Target, a DnaJ domain protein from Cyanophyceae: MVRQLQPPPRLSVKELQKAIYNHFGVKNAAELRKSASFKLATSGMGKLSLSNIDDLERIYRQHIGILPNEEGEEGYGCINGINIFKYDLPWRVFGLDPDRATNEDIKAAFYRLSKIYHPDSPTGDDKIFQRLTLFYKSLTEKFEQWL
Starting binder, a 94-residue minibinder: MISLEEFLERVQEAYERLESAGLEKEPEAIVRAAKSAGPERVSGESREKAERLIEILEKNPKKRKEFIKMLRVVRSRGRNPYYYKQLIKIFLEE

Computed backbone of the complex, before any changes:
Amino acid sequence: MVRQLQPPPRLSVKELQKAIYNHFGVKNAAELRKSASFKLATSGMGKLSLSNIDDLERIYRQHIGILPNEEGEEGYGCINGINIFKYDLPWRVFGLDPDRATNEDIKAAFYRLSKIYHPDSPTGDDKIFQRLTLFYKSLTEKFEQWL
Amino acid sequence: MISLEEFLERVQEAYERLESAGLEKEPEAIVRAAKSAGPERVSGESREKAERLIEILEKNPKKRKEFIKMLRVVRSRGRNPYYYKQLIKIFLEE
Repeated sequence: MVRQLQPPPRLSVKELQKAIYNHFGVKNAAELRKSASFKLATSGMGKLSLSNIDDLERIYRQHIGILPNEEGEEGYGCINGINIFKYDLPWRVFGLDPDRATNEDIKAAFYRLSKIYHPDSPTGDDKIFQRLTLFYKSLTEKFEQWL
Repeated sequence: MISLEEFLERVQEAYERLESAGLEKEPEAIVRAAKSAGPERVSGESREKAERLIEILEKNPKKRKEFIKMLRVVRSRGRNPYYYKQLIKIFLEE
């Protein structure tokens, strides 16, 4: 039985740039920097270099999708194939379909994960549980004000 | 009365309903969505920004396309109020 295949290689700077340009509908870095939608997408991310692989990956994770080498990731902080500290994907973490899930489904998923990760559990972890709690709140709370 | 961010959320919801119905291809669909969101209900000085936004969309088809792309960014970020605040700043910027 093949237990583990090596994940695909990390996307190169050029591959990340091309994916980002295609996503935002531009041809190159100069056009990207002028794009209003890119300015909006990156407005909360601080300084970014379009030649820095870590910064390009941050853009990719936030606006395009799961990096190929990080799909199915295992290890600390990984739930349902993603690292919950790298990705803000509460529906996937809870294993729910956003088009079909009820509040009861969300509560049940959070309860199940809490049994594993609550700090009082033998398998618990405070940082993971805090992150799961933020995901739970993001799915169950309405925006009460626009600050 | 509603905030500018609530107005923009209503614009996005109205436009998304048009997209669901396959009606987004009409060039003025985004203008109709924006007008239906109630710019007159926006409070205070922010009403002028909502009215200016609609005027730009009415007059400038290129800006309609850009605004729609910006709404797609906000949708991908879960309609976070921070992004609505940034959207209006960038869109009204010269």

The site on the target is mostly helical. One helical stretch supplies Ala36, Ser37, Lys39, Leu40 and Ala41, followed by a loop with Ser43 and Gly44. Gln62 and His63 lie on another helix, Pro90 and Trp91 on a third, and Pro98 and Asp99 in a loop. The C-terminal helix contributes Ser138, Leu139, Lys142, Phe143, Gln145 and Trp146.

The starting binder met this surface with helices 4 and 5. Its Glu66 hydrogen-bonded to the backbone of the target's Ala36 and Ser37, while its Met70, Val73, Leu87 and Ile90 packed around the target's Leu40. Every contact and every ranking below was computed from predicted structures; nothing was measured. Each variant was built on the baseline, the best-ranked sequence so far.

## Variant 1

The edit was Y83F/Q86I/I90V, all on binder helix 5. Tyr83 and Gln86 made only slight contact with the target's Leu40 and Ser43, while Ile90 packed on Ala36, Lys39 and Leu40. With Y83F/Q86I/I90V installed, the design was predicted to be an inferior binder, and the baseline stood. Ile86 now packed on Leu40 and Ser43, but Val90 lost Leu40. The smaller Val90 side chain may have filled the site less well, though the three edits cannot be separated.

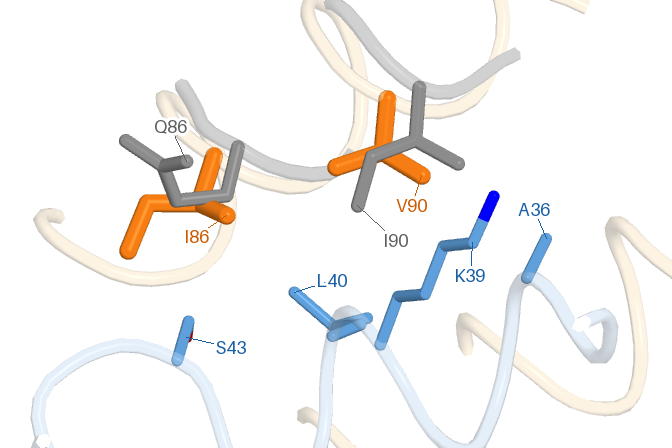
Close-up of Q86I and I90V, with the old side chains in gray, the new ones in orange and the target's Ala36, Lys39, Leu40 and Ser43 in blue. Throughout, dashed lines are the polar contacts of just the one model drawn; only those that persist from model to model count as bonds in the text.

## Variant 2

E5M/E9I/P81L changed two helix 1 residues and the first residues of helix 5. Glu5 and Glu9 had no steady target contact, and Pro81 only brushed the target's Leu147. The sequence containing E5M/E9I/P81L was predicted to bind the target with unchanged tightness, so it was not adopted. Ile9 now packed on Trp146 and Leu81 on Gln145, while Met5 stayed free. The added contacts lay at the edge of the site, which may be why they counted for little.

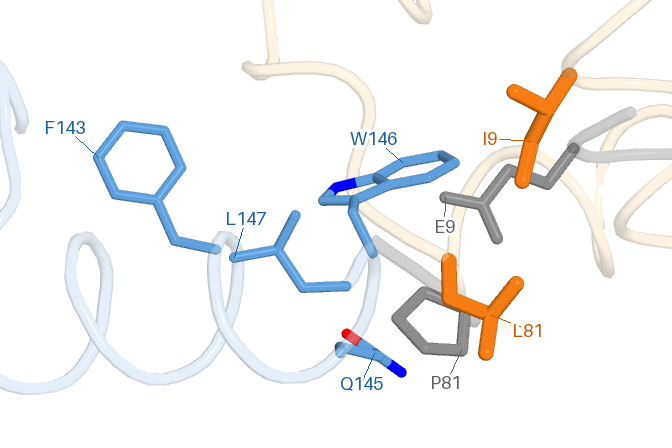
Close-up of E9I and P81L near the target's Phe143, Gln145, Trp146 and Leu147.

## Variant 3

The edit was E5Q/N80F/Y84M/I90L. Glu5 and Tyr84 had no steady contact, Asn80, in the loop before helix 5, lightly touched the target's Phe143 and Trp146, and Ile90 packed on Ala36, Lys39 and Leu40. Predicted binding after E5Q/N80F/Y84M/I90L was weaker, and the baseline stayed. Phe80 found no steady contact, Leu90 lost Ala36, and the binder's Arg77 lost its packing on Gln62. Leu90 is the same size as Ile but differently branched, so shape may matter here; the other edits leave that open.

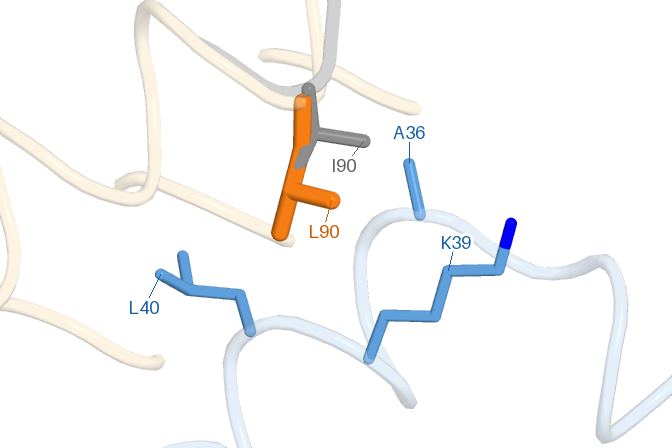
Close-up of I90L beside the target's Ala36, Lys39 and Leu40.

## Variant 4

V74L/S76D/Y83F altered two helix 4 residues and one on helix 5. Val74 and Tyr83 grazed the target's Leu40, with Tyr83 also near Ser43, and Ser76 grazed His63. After V74L/S76D/Y83F, the binder was predicted to hold on to the target about as tightly as the baseline did, and the edits were dropped. The pose shifted: Leu74 packed on Leu40, Phe83 packed on Ser43, and Arg77 hydrogen-bonded to His63, while Asp76 lost contact. The gains and the loss may have offset each other.

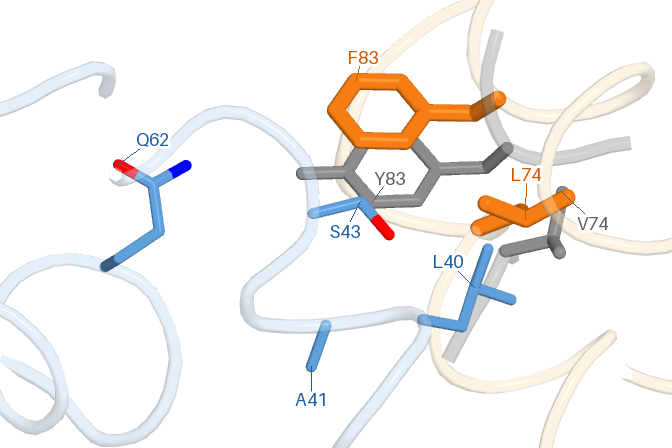
Close-up of V74L and Y83F with the target's Leu40, Ala41, Ser43 and Gln62.

## Variant 5

The edit was E9D/P81S/K85R/I90V. Only two of the original residues touched the target: Pro81 brushed Leu147, and Ile90 packed on Ala36, Lys39 and Leu40. Computed affinity after E9D/P81S/K85R/I90V stood below that of the baseline, which was kept. Asp9, Ser81 and Arg85 made no steady contact, and Val90 kept only Ala36. The loss of side-chain bulk at 90 is a plausible contributor, but it was not tested alone.

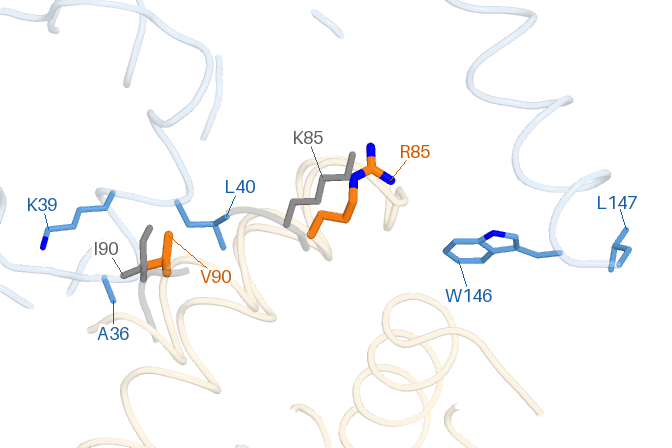
Close-up of K85R and I90V with the target's Ala36, Lys39, Leu40, Trp146 and Leu147.

## Variant 6

S3I/E66N/I90W combined an N-terminal loop residue with two interface positions. Ser3 had no steady contact, Glu66 hydrogen-bonded to the backbone of the target's Ala36 and Ser37, and Ile90 packed on Ala36, Lys39 and Leu40. With S3I/E66N/I90W installed, the design was predicted to be a far inferior binder, and the baseline remained. The modelled placement was too uncertain for its contacts to be read. Trp90 is much bulkier than Ile and may not have fitted, but E66N could equally be at fault.

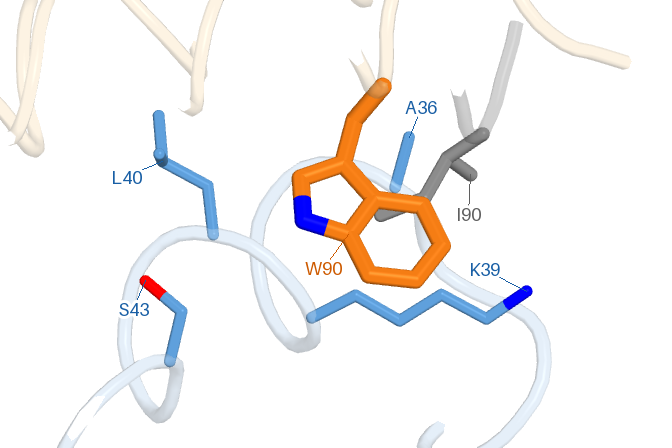
Close-up of I90W near the target's Ala36, Lys39, Leu40 and Ser43.

## Variant 7

The edit was E6T/E66K/K69A. Glu6, on helix 1, brushed the target's Trp146; Glu66 held the backbone of Ala36 and Ser37 through hydrogen bonds; Lys69, also on helix 4, lightly touched Phe24 and Ser37. The sequence containing E6T/E66K/K69A was predicted to bind the target more loosely, and none of it was retained. Lys66 still packed on Ala36 but made no hydrogen bonds, Ala69 kept only a light touch on Ser37, and Thr6 touched nothing steadily. Reversing the charge at 66 probably cost those hydrogen bonds.

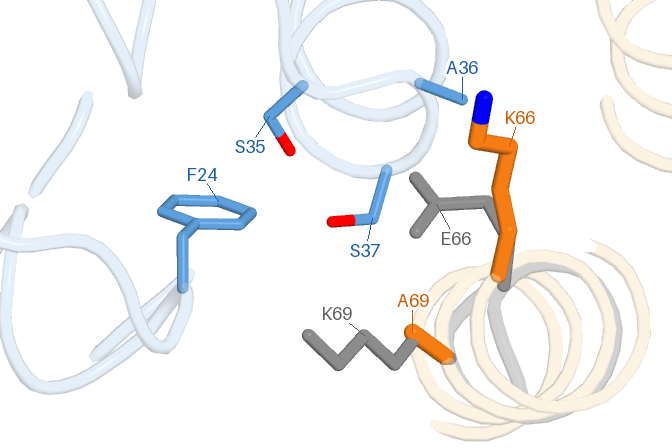
Close-up of E66K and K69A with the target's Phe24, Ser35, Ala36 and Ser37.

## Variant 8

K69A/R77K/Y82F began with Lys69 lightly touching the target's Phe24 and Ser37, Arg77 packed on Gln62, and Tyr82, on helix 5, grazing Ser43 and Gly44. Predicted binding after K69A/R77K/Y82F was stronger, and all three edits entered the baseline. In a shifted pose, Lys77 hydrogen-bonded to Gln62 and formed a salt bridge with Asp88, Phe82 packed on Ser43 and Gly44, and the binder's Arg75 packed on Pro98. The new charge pairing at 77 may have helped, though no single edit can be credited.

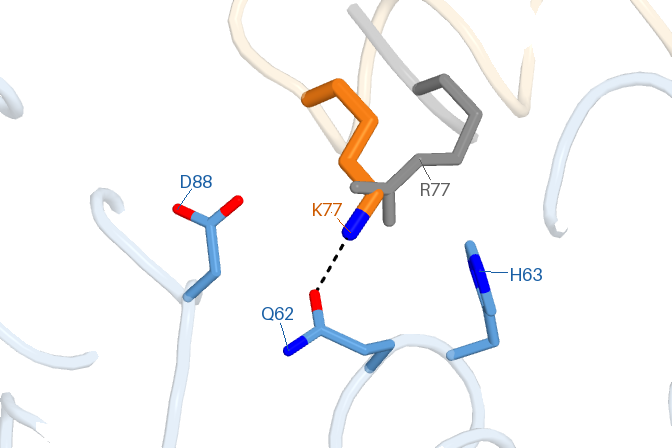
Close-up of R77K with the target's Gln62, His63 and Asp88.

## Variant 9

F82W was a single edit on helix 5, where Phe82 packed on the target's Ser43 and Gly44. After F82W, the binder was predicted to hold on to the target about as tightly as the baseline did, and Phe82 stayed. Trp82 packed on the same two residues. The larger ring apparently found nothing further to cover.

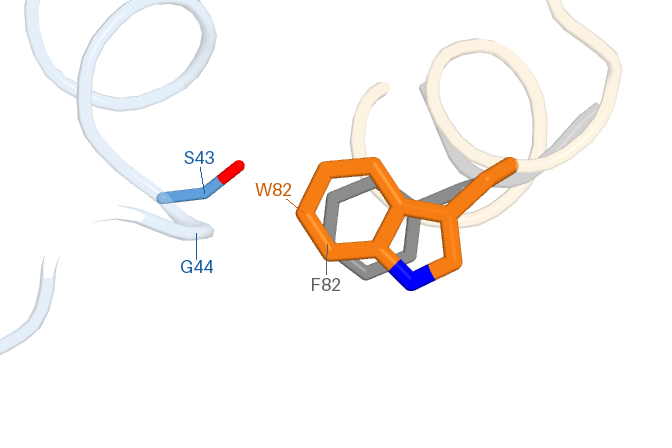
Close-up of F82W against the target's Ser43 and Gly44.

## Variant 10

P81N replaced the proline at the start of helix 5, which in the current baseline packed on the target's Phe143. Computed affinity after P81N stood level with that of the baseline, and Pro81 was kept. Asn81 made no steady contact, and the shifted pose also lost Arg75's packing on Pro98 and Lys77's salt bridge with Asp88. The contacts lost do not explain why the ranking held.

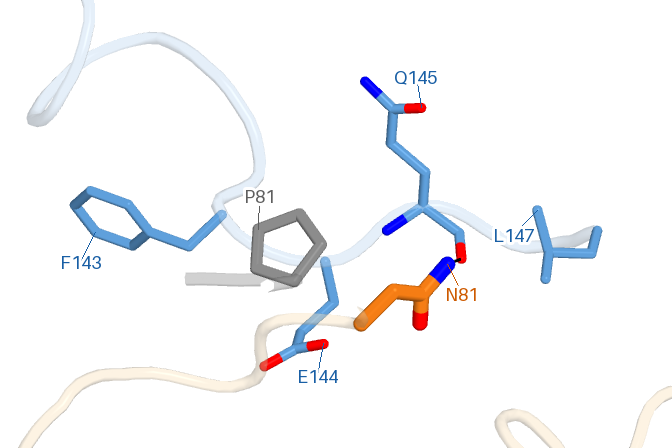
Close-up of P81N with the target's Phe143, Glu144, Gln145 and Leu147.

## Variant 11

The edit was E5L/K62S/K77Q/Y83W. Glu5 packed on the target's Phe143, Lys62 on helix 4 touched nothing steadily, Lys77 bonded to Gln62 and Asp88, and Tyr83 packed on Leu40. With E5L/K62S/K77Q/Y83W installed, the design was predicted to be a superior binder, and all four edits were carried forward. The pose shifted again. Gln77 hydrogen-bonded to the side chains of Gln62 and His63 and to the backbone of Gln62, and it packed on His63. Trp83 covered Leu40 and Ala41, while Leu5 and Ser62 had no steady contact and Arg75 lost Pro98. The larger aromatic surface at 83 may have contributed, but the edits were not separated.

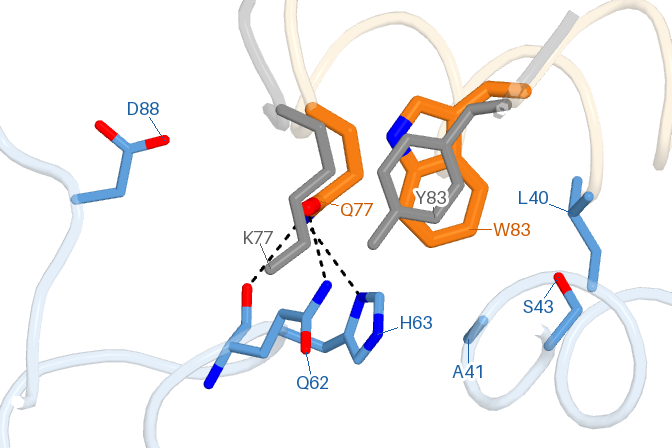
Close-up of K77Q and Y83W with the target's Leu40, Ala41, Ser43, Gln62, His63 and Asp88.

## Variant 12

Q77E tested one position on helix 4, where Gln77 hydrogen-bonded to the target's Gln62, including its backbone, and to His63. The sequence containing Q77E was predicted to bind the target much more loosely, and Gln77 stayed. Glu77 kept the side-chain hydrogen bonds and the packing on His63 but lost the bond to the Gln62 backbone. Its negative charge was probably also unwelcome near the target's Asp88.

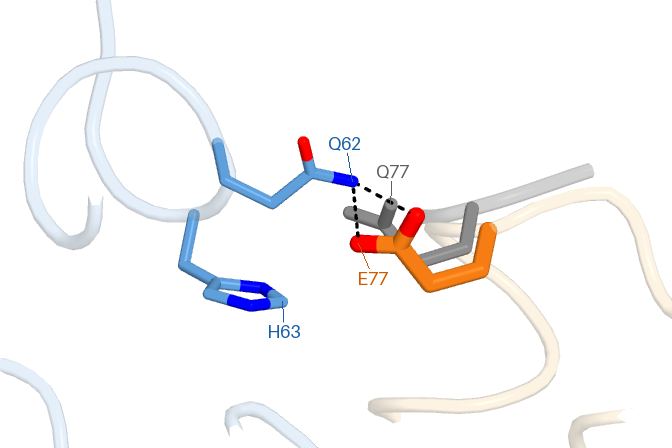
Close-up of Q77E with the target's Gln62 and His63.

## Variant 13

F82Y restored the starting residue at position 82, where Phe82 now only grazed the target's Ser43 and Gly44. Predicted binding after F82Y was stronger, and Tyr82 joined the baseline. Tyr82 itself made only slight contact with Gly44 and Ser138. Elsewhere, Leu4 and Leu8 on helix 1 packed on Phe143, and Leu4's backbone hydrogen-bonded to Glu144, while Gln77 lost its packing on His63 and Gln86 lost Ser43. The local contacts do not explain the gain; the new helix 1 contacts may be part of it.

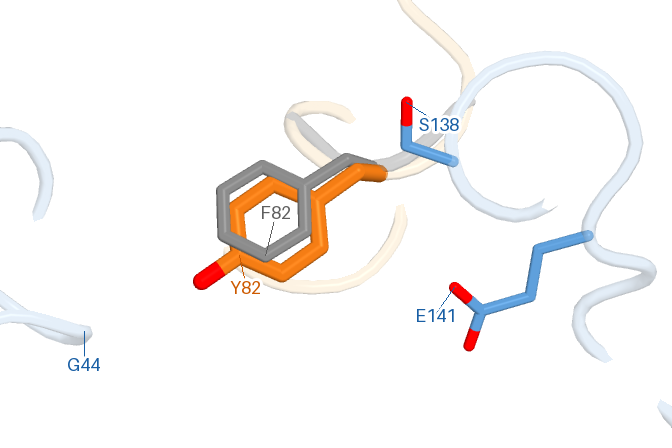
Close-up of F82Y, with the old binder laid onto the new pose, beside the target's Gly44, Ser138 and Glu141.

## Variant 14

The edit was S46K/K85F/I90S. Ser46, on helix 3, hydrogen-bonded to the target's Glu144, Lys85 packed on Phe143 and Trp146, and Ile90 packed on Lys39 and Leu40. After S46K/K85F/I90S, the binder was predicted to hold on to the target more loosely than the baseline did, and it was set aside. Lys46 hydrogen-bonded to the backbone of Glu144 and Leu147, Phe85 added Leu147, and Pro81 gained Phe143. Ser90, however, barely met Leu40, and Leu4, Leu5 and Leu8 lost Phe143. A small polar residue at 90 probably suits this greasy patch poorly, though the edits came together.

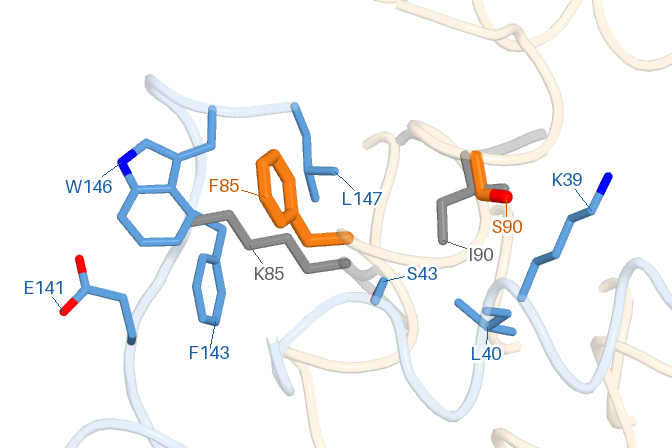
Close-up of K85F and I90S with the target's Lys39, Leu40, Ser43, Glu141, Phe143, Trp146 and Leu147.

## Variant 15

L4K/V73Y/P81F/I90F changed four contacting residues. Leu4 packed on the target's Phe143 and hydrogen-bonded to Glu144 through its backbone, Val73 packed on Ser37, Leu40 and Ala41, Pro81 on Leu139, and Ile90 on Lys39 and Leu40. Computed affinity after L4K/V73Y/P81F/I90F stood far below that of the baseline, which was retained. Lys4 lost contact, and Tyr73 gained a hydrogen bond to His63 but lost Leu40, as did Phe90. Phe81 added Glu141 and a backbone hydrogen bond to Ser138. Large rings at 73 and 90 may have crowded the surface around Leu40, but the edits' shares are unknown.

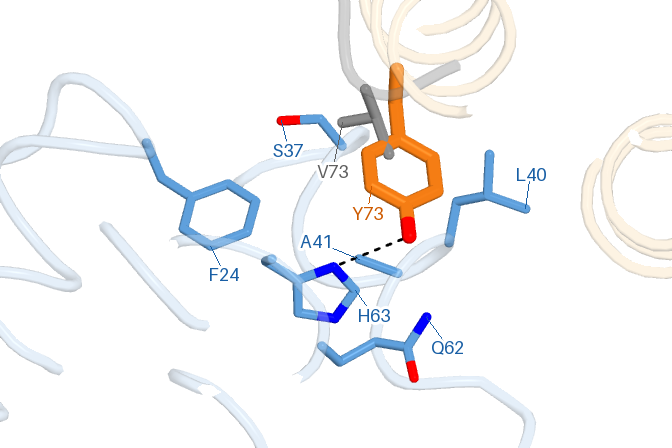
Close-up of V73Y with the target's Phe24, Ser37, Leu40, Ala41, Gln62 and His63.

## Variant 16

N80I was a single edit in the loop before helix 5, where Asn80 packed on the target's Leu139. With N80I installed, the design was predicted to be a superior binder, and Ile80 was adopted. It packed on Pro90, Trp91, Ser138 and Leu139, and Gln77 regained His63, while Leu4 and Leu8 lost Phe143. A greasy side chain probably suits this largely nonpolar pocket better than a polar one.

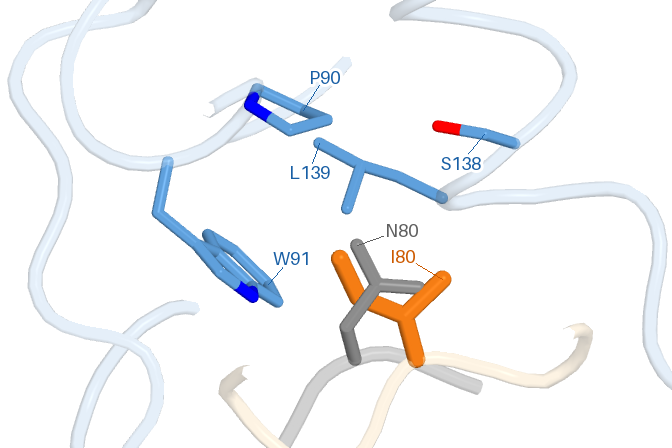
Close-up of N80I with the target's Pro90, Trp91, Ser138 and Leu139.

## Final design

The last baseline was the overall best, predicted to bind far better than the starting design. It differs from the start by E5L, K62S, K69A, R77Q, N80I and Y83W, and its modelled interface is confident.

Final binder: MISLLEFLERVQEAYERLESAGLEKEPEAIVRAAKSAGPERVSGESREKAERLIEILEKNPSKRKEFIAMLRVVRSQGRIPYWYKQLIKIFLEE

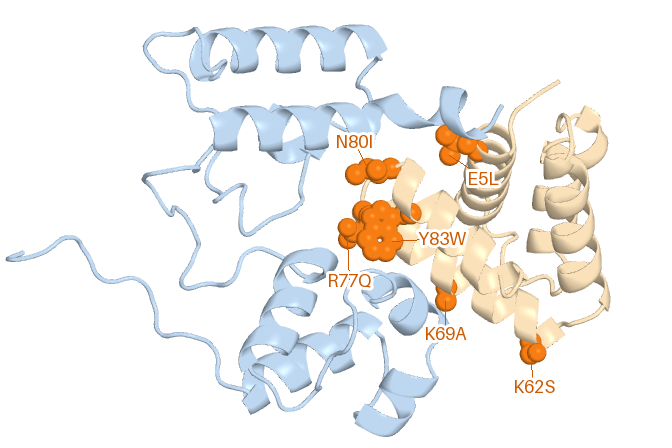
The whole final complex, with the target in pale blue, the binder in pale orange and the side chains that differ from the start as orange spheres.

## What this target wants from a binder

The predictions favor a greasy core around the target's Leu40, formed by Met70, Val73, Trp83, Leu87 and Ile90. At 90, every replacement tried (Val, Leu, Trp, Ser, Phe) came in a variant that ranked worse, always with other edits, so keeping Ile is sensible but not proven. Trp83 is likewise supported only in combination.

The clearest lessons come from single edits. Position 77, facing Gln62 and His63, favors neutral Gln and should not be Glu. Position 80 favors Ile, which reaches Pro90, Trp91 and Leu139. Position 82 favors Tyr over Phe, for reasons the contacts leave unclear, and Trp there brought no gain.

Glu66 is best left in place: both variants that replaced it ranked worse, though neither isolated it. On helix 1, Leu4, Leu5 and Leu8 pack on Trp146 in the final model, and a charged residue at 4 looks risky. Arg75 and Arg79 form salt bridges with Asp99, so positive charge seems well suited there. The patterns to avoid are acidic charge at 77, small polar or oversized side chains at 90, and contacts added at the rim at the expense of the core.